Engineer: What is the target?

Analyst: The molybdopterin synthase sulfur carrier subunit from Rhabditina, or possibly one domain of it. The site spans several strands, nearby loops and helices, and the C-terminal tail. Every structure and outcome here is computed, and none is measured.

Engineer: The target sequence is MATPVEIRVRFFGKARELMACEETRATIPNTMSYQELKNLIFHELYIDLESIESACILAVDHTYLSDHSTVSLRPYSEVAIIPPLSGG

The starting minibinder is DEELEEKILRLVKIVFKEFGVPEDPELIDYFQYLTLIFVKNGGKVRKELLNQVEKFNEKYREVMERLMELV

How do they meet?

Analyst: Mainly through the binder's second and third helices, which cover target Phe12, Ile57, His62, Tyr64, Ile82 and Leu85.

Engineer: The first substitution is Glu62 to Arg, in the binder's fourth helix, where the glutamate makes no lasting contact with the target. Is this mutant predicted to be the better binder?

Analyst: Yes, far better, and it becomes the running best. The arginine makes no lasting contact either, so contacts don't explain the gain. Reversing a charge on this acidic binder might help indirectly.

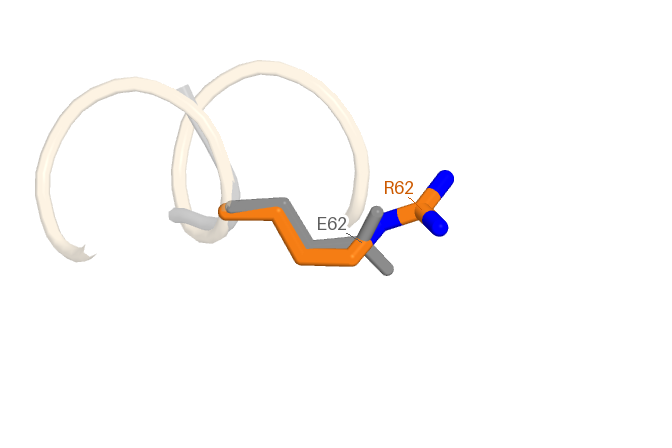
Glu62 to Arg is shown with the old side chain gray and the new one orange; target residues, blue in these close-ups, are too distant to appear. The close-ups each come from a single predicted structure, whose polar contacts are dashed; only those that persist from model to model count as bonds in the text.

Engineer: Next come Glu26 to Trp, Gln52 to Val and Glu54 to Leu together. Glu26 grazes target Arg16, and Glu54 is free. Gln52 rests on target Ile57 and Pro84 and hydrogen-bonds to the backbone at Ile82 and Leu85. Does the grip weaken or strengthen?

Analyst: It is predicted to weaken, so none is kept. Trp26 and Leu54 reach target Leu85, but Val52 only skims its neighbours, and binder Val53 takes over much of its role. That suggests an unfavorable shift along the tail, though no single substitution can be blamed.

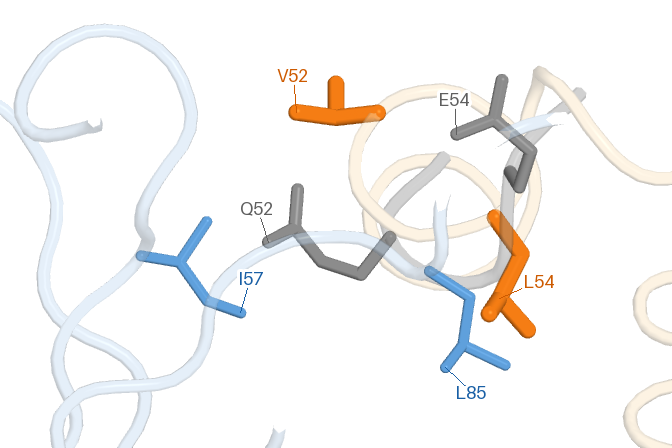
Gln52 to Val and Glu54 to Leu appear with target Ile57 and Leu85, the old binder laid onto the new pose.

Engineer: Glu48, in the third helix, lies against target Tyr64. Should Glu48 to Val be avoided?

Analyst: No, it boosts predicted binding and joins the running best. Valine keeps Tyr64 and adds target Ile57. A small nonpolar side chain plausibly suits that greasy patch in this background.

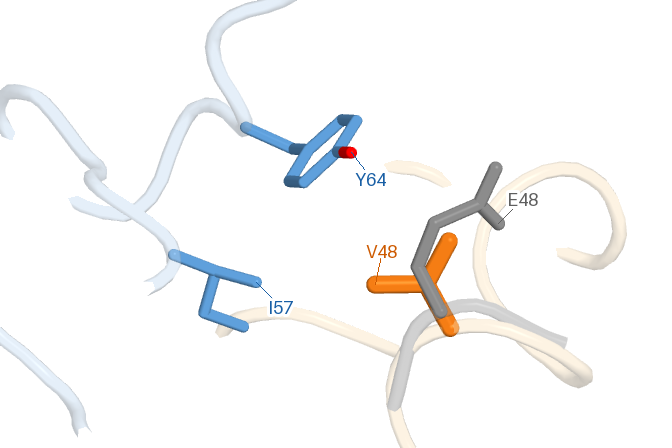
Glu48 to Val is shown with target Ile57 and Tyr64.

Engineer: Phe56, in a binder loop, touches target Ser86 and Gly87. Is Phe56 to Leu an upgrade over the running best?

Analyst: No, it is a predicted sideways move and isn't adopted. Leucine keeps those contacts and gains target Leu85, which binder Val53 loses, so the changes may cancel.

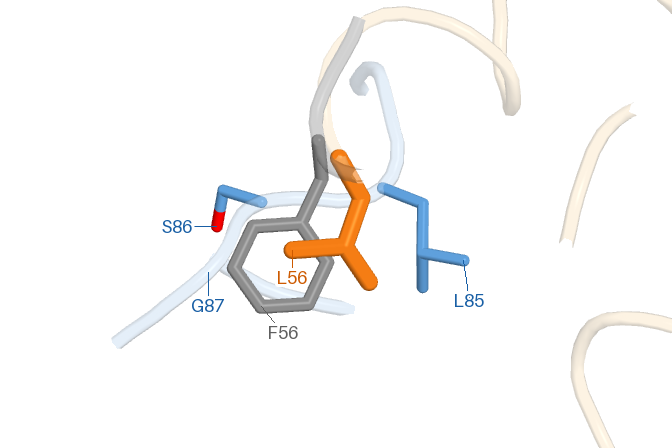
Phe56 to Leu is shown with target Leu85, Ser86 and Gly87.

Engineer: Now Phe56 to Leu comes with Tyr33 to Val and Lys55 to Gly. Lys55 is free of the target. Tyr33, in the second helix, spans target Arg10, Phe12, His62, Ala80 and Ile82 and hydrogen-bonds to Glu78. Does the binder hold on any differently?

Analyst: Yes, it holds on better in the predictions, and all three carry forward. Val33 touches just Phe12 and Ile82, Gly55 stays clear, and Leu56 only brushes the tail. Binder Asp29 trades its salt bridge to target Arg10 for contact with Phe12. A smaller residue at 33 may seat the helix better, or glycine may relax the loop, but neither is isolated.

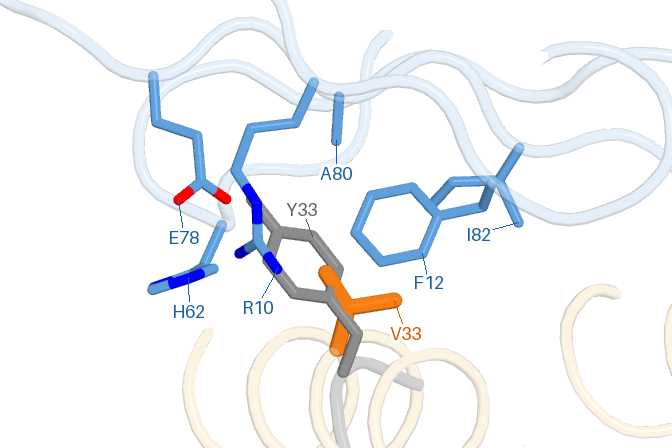
Tyr33 to Val is shown with target Arg10, Phe12, His62, Glu78, Ala80 and Ile82.

Engineer: Ile37, in the second helix, meets target Ala59 and His62. Is the Ile37 to Val mutant predicted to bind better?

Analyst: No, comparably, so isoleucine stays. Valine keeps His62 but falls short of Ala59, a contact that apparently adds little.

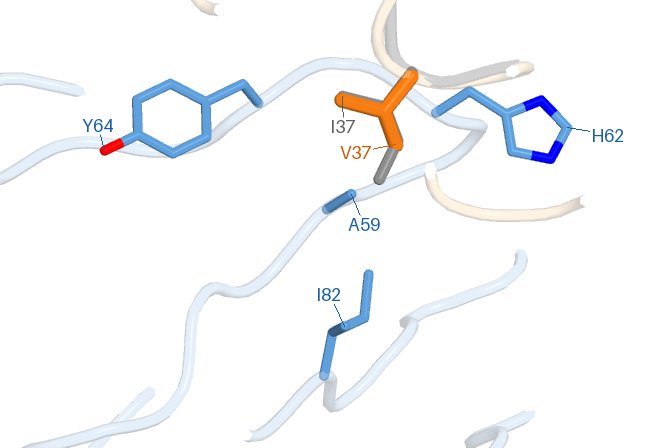
Ile37 to Val is shown with target Ala59, His62, Tyr64 and Ile82.

Engineer: Asp29 touches target Phe12, forms a salt bridge with Arg16 and sits near the like-charged Glu22. Does Asp29 to Glu weaken or strengthen the grip?

Analyst: Neither; the modelled grip is essentially unchanged, and aspartate stays. Glutamate keeps Phe12 and the salt bridge and escapes Glu22, while binder Glu26 loses its contact with Arg16. Either acid seems to serve.

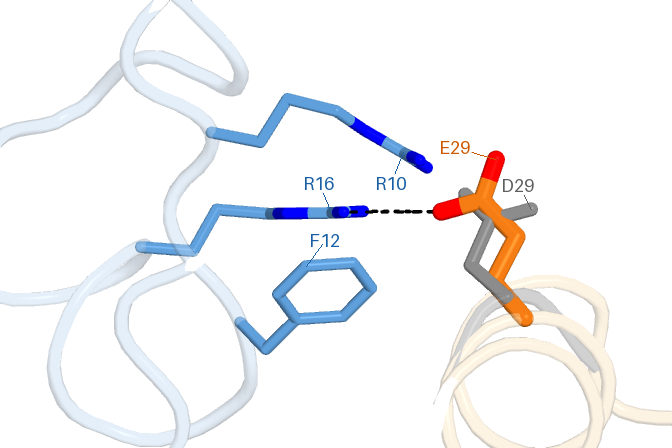
Asp29 to Glu is shown with target Arg10, Phe12 and Arg16.

Engineer: Leu34, midway along the second helix, leans on target Ile82. Should Leu34 to Phe be avoided?

Analyst: Yes, predicted binding drops, so leucine stays. Phenylalanine still meets Ile82 but gains no other partner, and binder Glu26 slips off target Arg16. The rigid ring may be too bulky here.

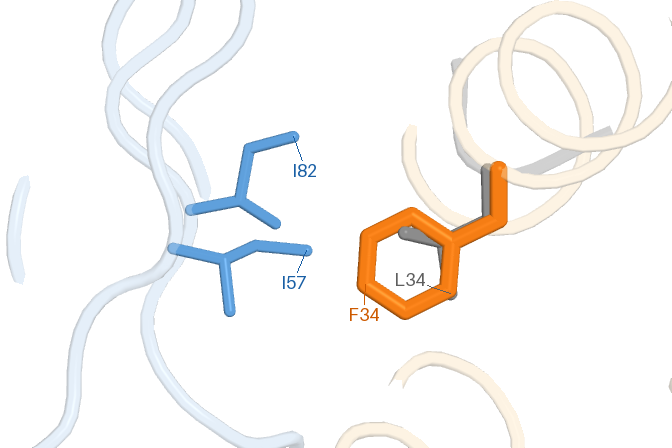
Leu34 to Phe is shown with target Ile57 and Ile82.

Engineer: Val48 touches target Ile57 and Tyr64. Is reverting it, Val48 to Glu, an upgrade?

Analyst: No, it is a sideways move in the predictions, and valine stays. Glutamate loses Ile57, while binder Gln52 gains a hydrogen bond to the backbone of target Ala55. Valine's earlier advantage seems to depend on the surrounding sequence.

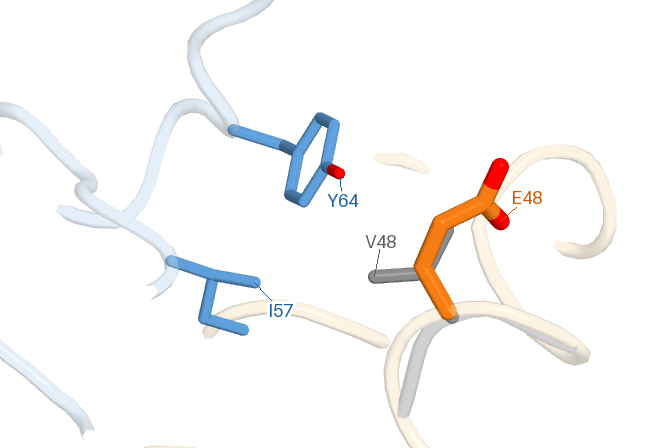
Val48 to Glu is shown with target Ile57 and Tyr64.

Engineer: Gln52 still lies on target Ile57 and Pro84 and bonds to the backbone at Ile82 and Leu85. With Gln52 to Leu, is the hold any different?

Analyst: Not really; the computed hold is as before, and glutamine stays. Leucine loses the Ile82 hydrogen bond but keeps the packing and the backbone-to-backbone bond with Leu85. Filling the space may matter more than the amide.

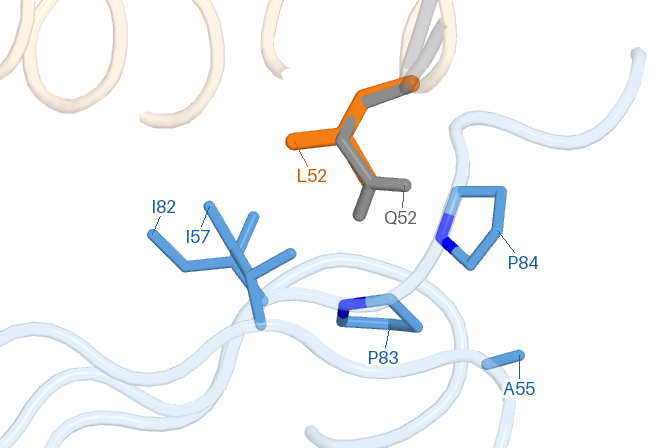
Gln52 to Leu is shown with target Ala55, Ile57, Ile82, Pro83 and Pro84.

Engineer: Phe31, in the second helix, rests against target Leu85. Is Phe31 to Tyr predicted to make a better binder?

Analyst: No, a comparable one, and it isn't kept. The ring still meets Leu85, and the added hydroxyl finds no partner on the target.

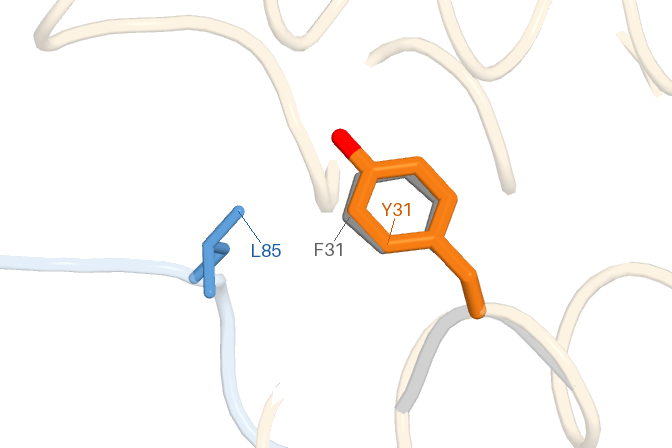
Phe31 to Tyr is shown with target Leu85.

Engineer: Tyr60 reaches target Leu85 from the fourth helix. Does Tyr60 to Leu weaken or strengthen the grip?

Analyst: Neither, as modelled, so tyrosine stays. Leucine only grazes Leu85, while binder Glu5 moves against target His62 and near the like-charged Glu78. The ring seems dispensable, perhaps because other residues also cover Leu85.

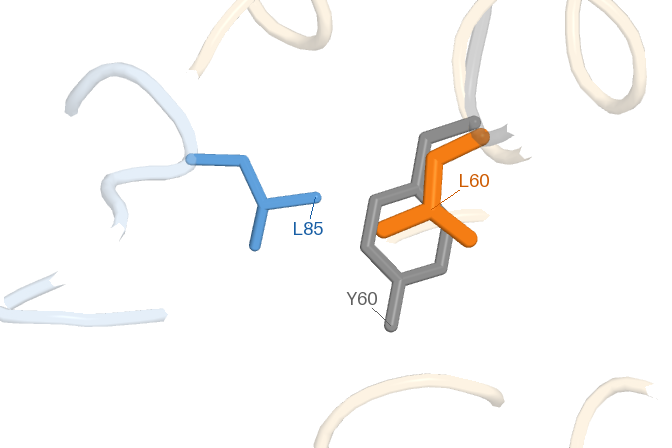
Tyr60 to Leu is shown with target Leu85.

Engineer: Consider Glu5 to Ile, Ile37 to Arg and Asn41 to Leu. Glu5 skims target His62, and Ile37 meets Ala59 and His62. Asn41 touches target Thr63 and Tyr64 and hydrogen-bonds to the backbone at His62 and Tyr64. Should this combination be avoided?

Analyst: Yes, predicted binding drops sharply, and it is discarded. The binder can't be placed reliably, so the new contacts are unknown. Arginine could force a charge into a nonpolar spot, and leucine's side chain cannot make asparagine's hydrogen bonds, but the cause isn't isolated.

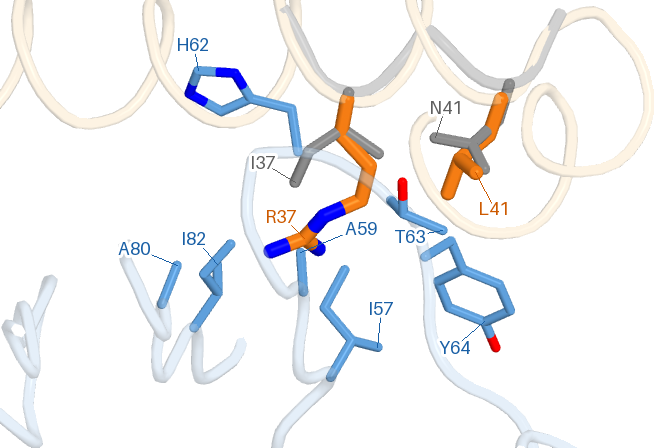
Ile37 to Arg and Asn41 to Leu appear with target Ala59, His62, Thr63 and Tyr64, the mutant laid onto the earlier pose.

Engineer: Back at Val48, against target Ile57 and Tyr64, is Val48 to Tyr an upgrade?

Analyst: No, it is expected to be a sideways move, so valine remains. Like glutamate, tyrosine keeps only Tyr64, and binder Gln52 again bonds to target Ala55. The position now looks tolerant.

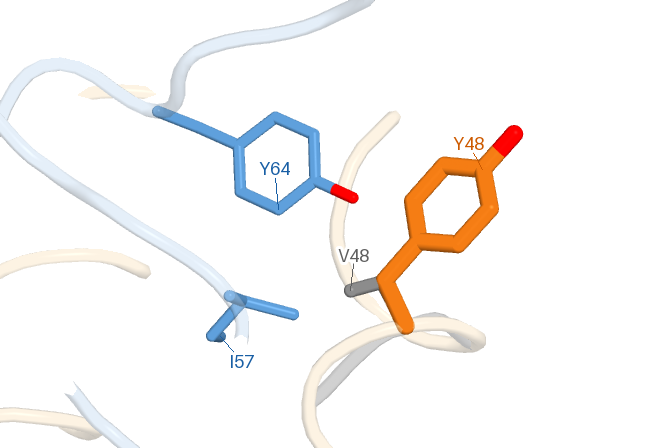
Val48 to Tyr is shown with target Ile57 and Tyr64.

Engineer: Take Leu27 to Ile, Leu34 to Thr and Ile37 to Met. The old residues touch target Leu85, Ile82, and Ala59 with His62, respectively. Does the binder hold on differently?

Analyst: Yes, it loses hold in the predictions, and none is kept. Ile27 retains Leu85 and Met37 adds target Tyr64, but Thr34 hardly reaches Ile82. A small polar residue there may leave a gap, although the other substitutions could contribute.

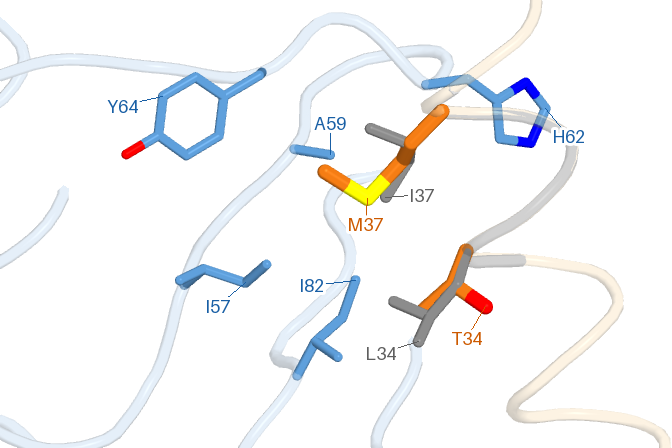
Ile37 to Met and Leu34 to Thr appear with target Ile57, Ala59, His62, Tyr64 and Ile82.

Engineer: Tyr30, in the second helix, covers target Phe12, Ile82 and Leu85 and hydrogen-bonds to the backbone at Pro83 and Leu85. Is Tyr30 to Val predicted to bind better?

Analyst: No, about equally, and tyrosine stays. Valine keeps Phe12 and Leu85 but loses Ile82 and the hydrogen bonds. Binder Gln52 gains bonds to the target backbone at Ala55 and Pro83, which may compensate.

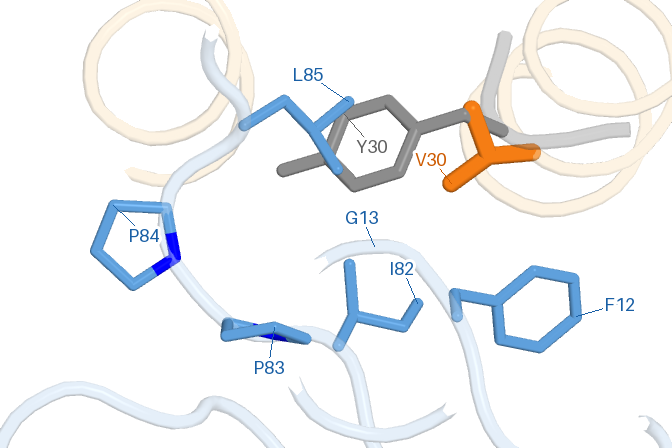
Tyr30 to Val is shown with target Phe12, Gly13, Ile82, Pro83, Pro84 and Leu85.

Engineer: Phe31 still rests on target Leu85. Does Phe31 to Met weaken or strengthen the grip?

Analyst: Neither; the predicted grip holds steady, and phenylalanine stays. Methionine only brushes Leu85, so close contact from this position seems optional.

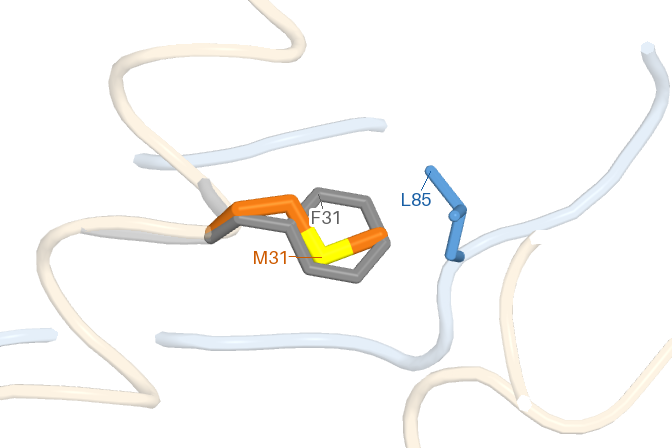
Phe31 to Met is shown with target Leu85.

Engineer: What about Glu26 to Gly, Leu36 to Gln and Val45 to Asn? The old residues touch target Arg16, His62 and Tyr64, respectively. Should this set be avoided?

Analyst: Yes, modelled binding drops, so it is set aside. Gln36 keeps His62, but Gly26 and Asn45 scarcely reach their partners, and binder Asn41 stops packing against target Thr63 and Tyr64. Looser cover of Tyr64 is one possible cause; glycine may also destabilize the helix.

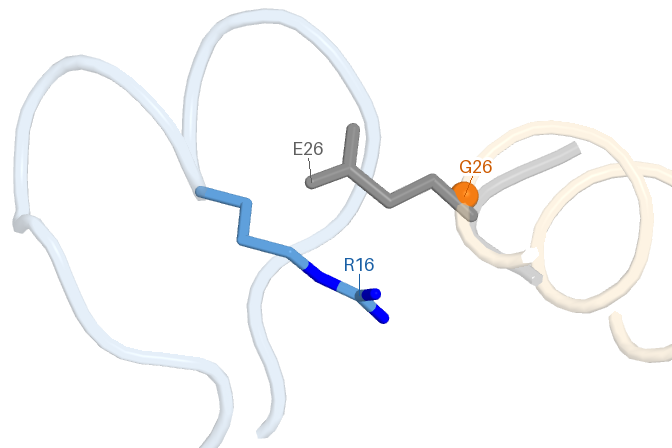
Glu26 to Gly is shown with target Arg16.

Engineer: Val45, in the third helix, sits against target Tyr64. Is Val45 to Ala alone an upgrade?

Analyst: No, it is a predicted downgrade, and valine stays. Alanine loses the contact, which suggests the ring needs a nonpolar partner big enough to reach it.

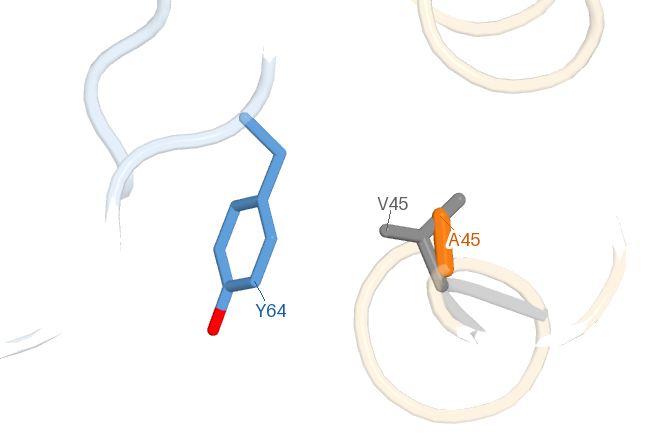
Val45 to Ala is shown with target Tyr64.

Engineer: Which design is best overall?

Analyst: The one carrying Tyr33 to Val, Glu48 to Val, Lys55 to Gly, Phe56 to Leu and Glu62 to Arg. It is predicted to bind far better than the start, with a confidently modelled interface. Its sequence is DEELEEKILRLVKIVFKEFGVPEDPELIDYFQVLTLIFVKNGGKVRKVLLNQVEGLNEKYRRVMERLMELV

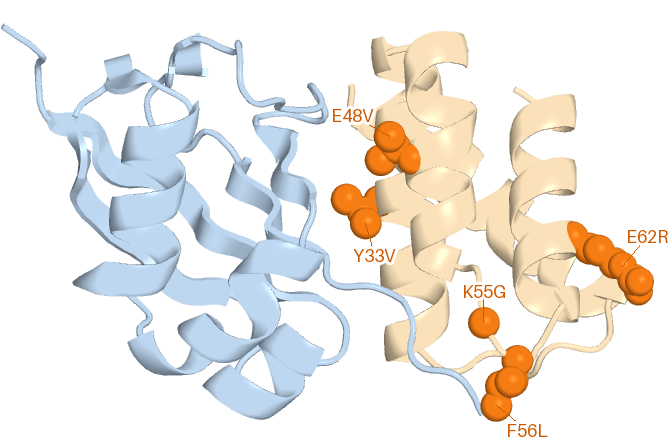
The final complex shows the target in pale blue, the binder in pale orange and the side chains changed from the start as orange spheres.

Engineer: What does this target want from a binder?

Analyst: The predictions favor well-fitted nonpolar side chains over target Ile82 and Tyr64, most clearly binder Leu34 and Val45. They also favor Arg62, away from the interface, and Val33 in company with Gly55 and Leu56.

The best model has a medium nonpolar residue at binder position 37, Asn41 bonding to the backbone at target His62 and Tyr64, and an acid at 29 facing target Arg16. Glutamine or leucine at 52 anchors the target's tail. Binder positions 30, 31, 48 and 60 touch the target but tolerate the single substitutions tried in this background.

The predictions disfavor an aromatic ring at 34, shrinking 45, and the combination that puts a charge at 37 while removing the amide at 41. Extra contacts alone are no sign of a better design.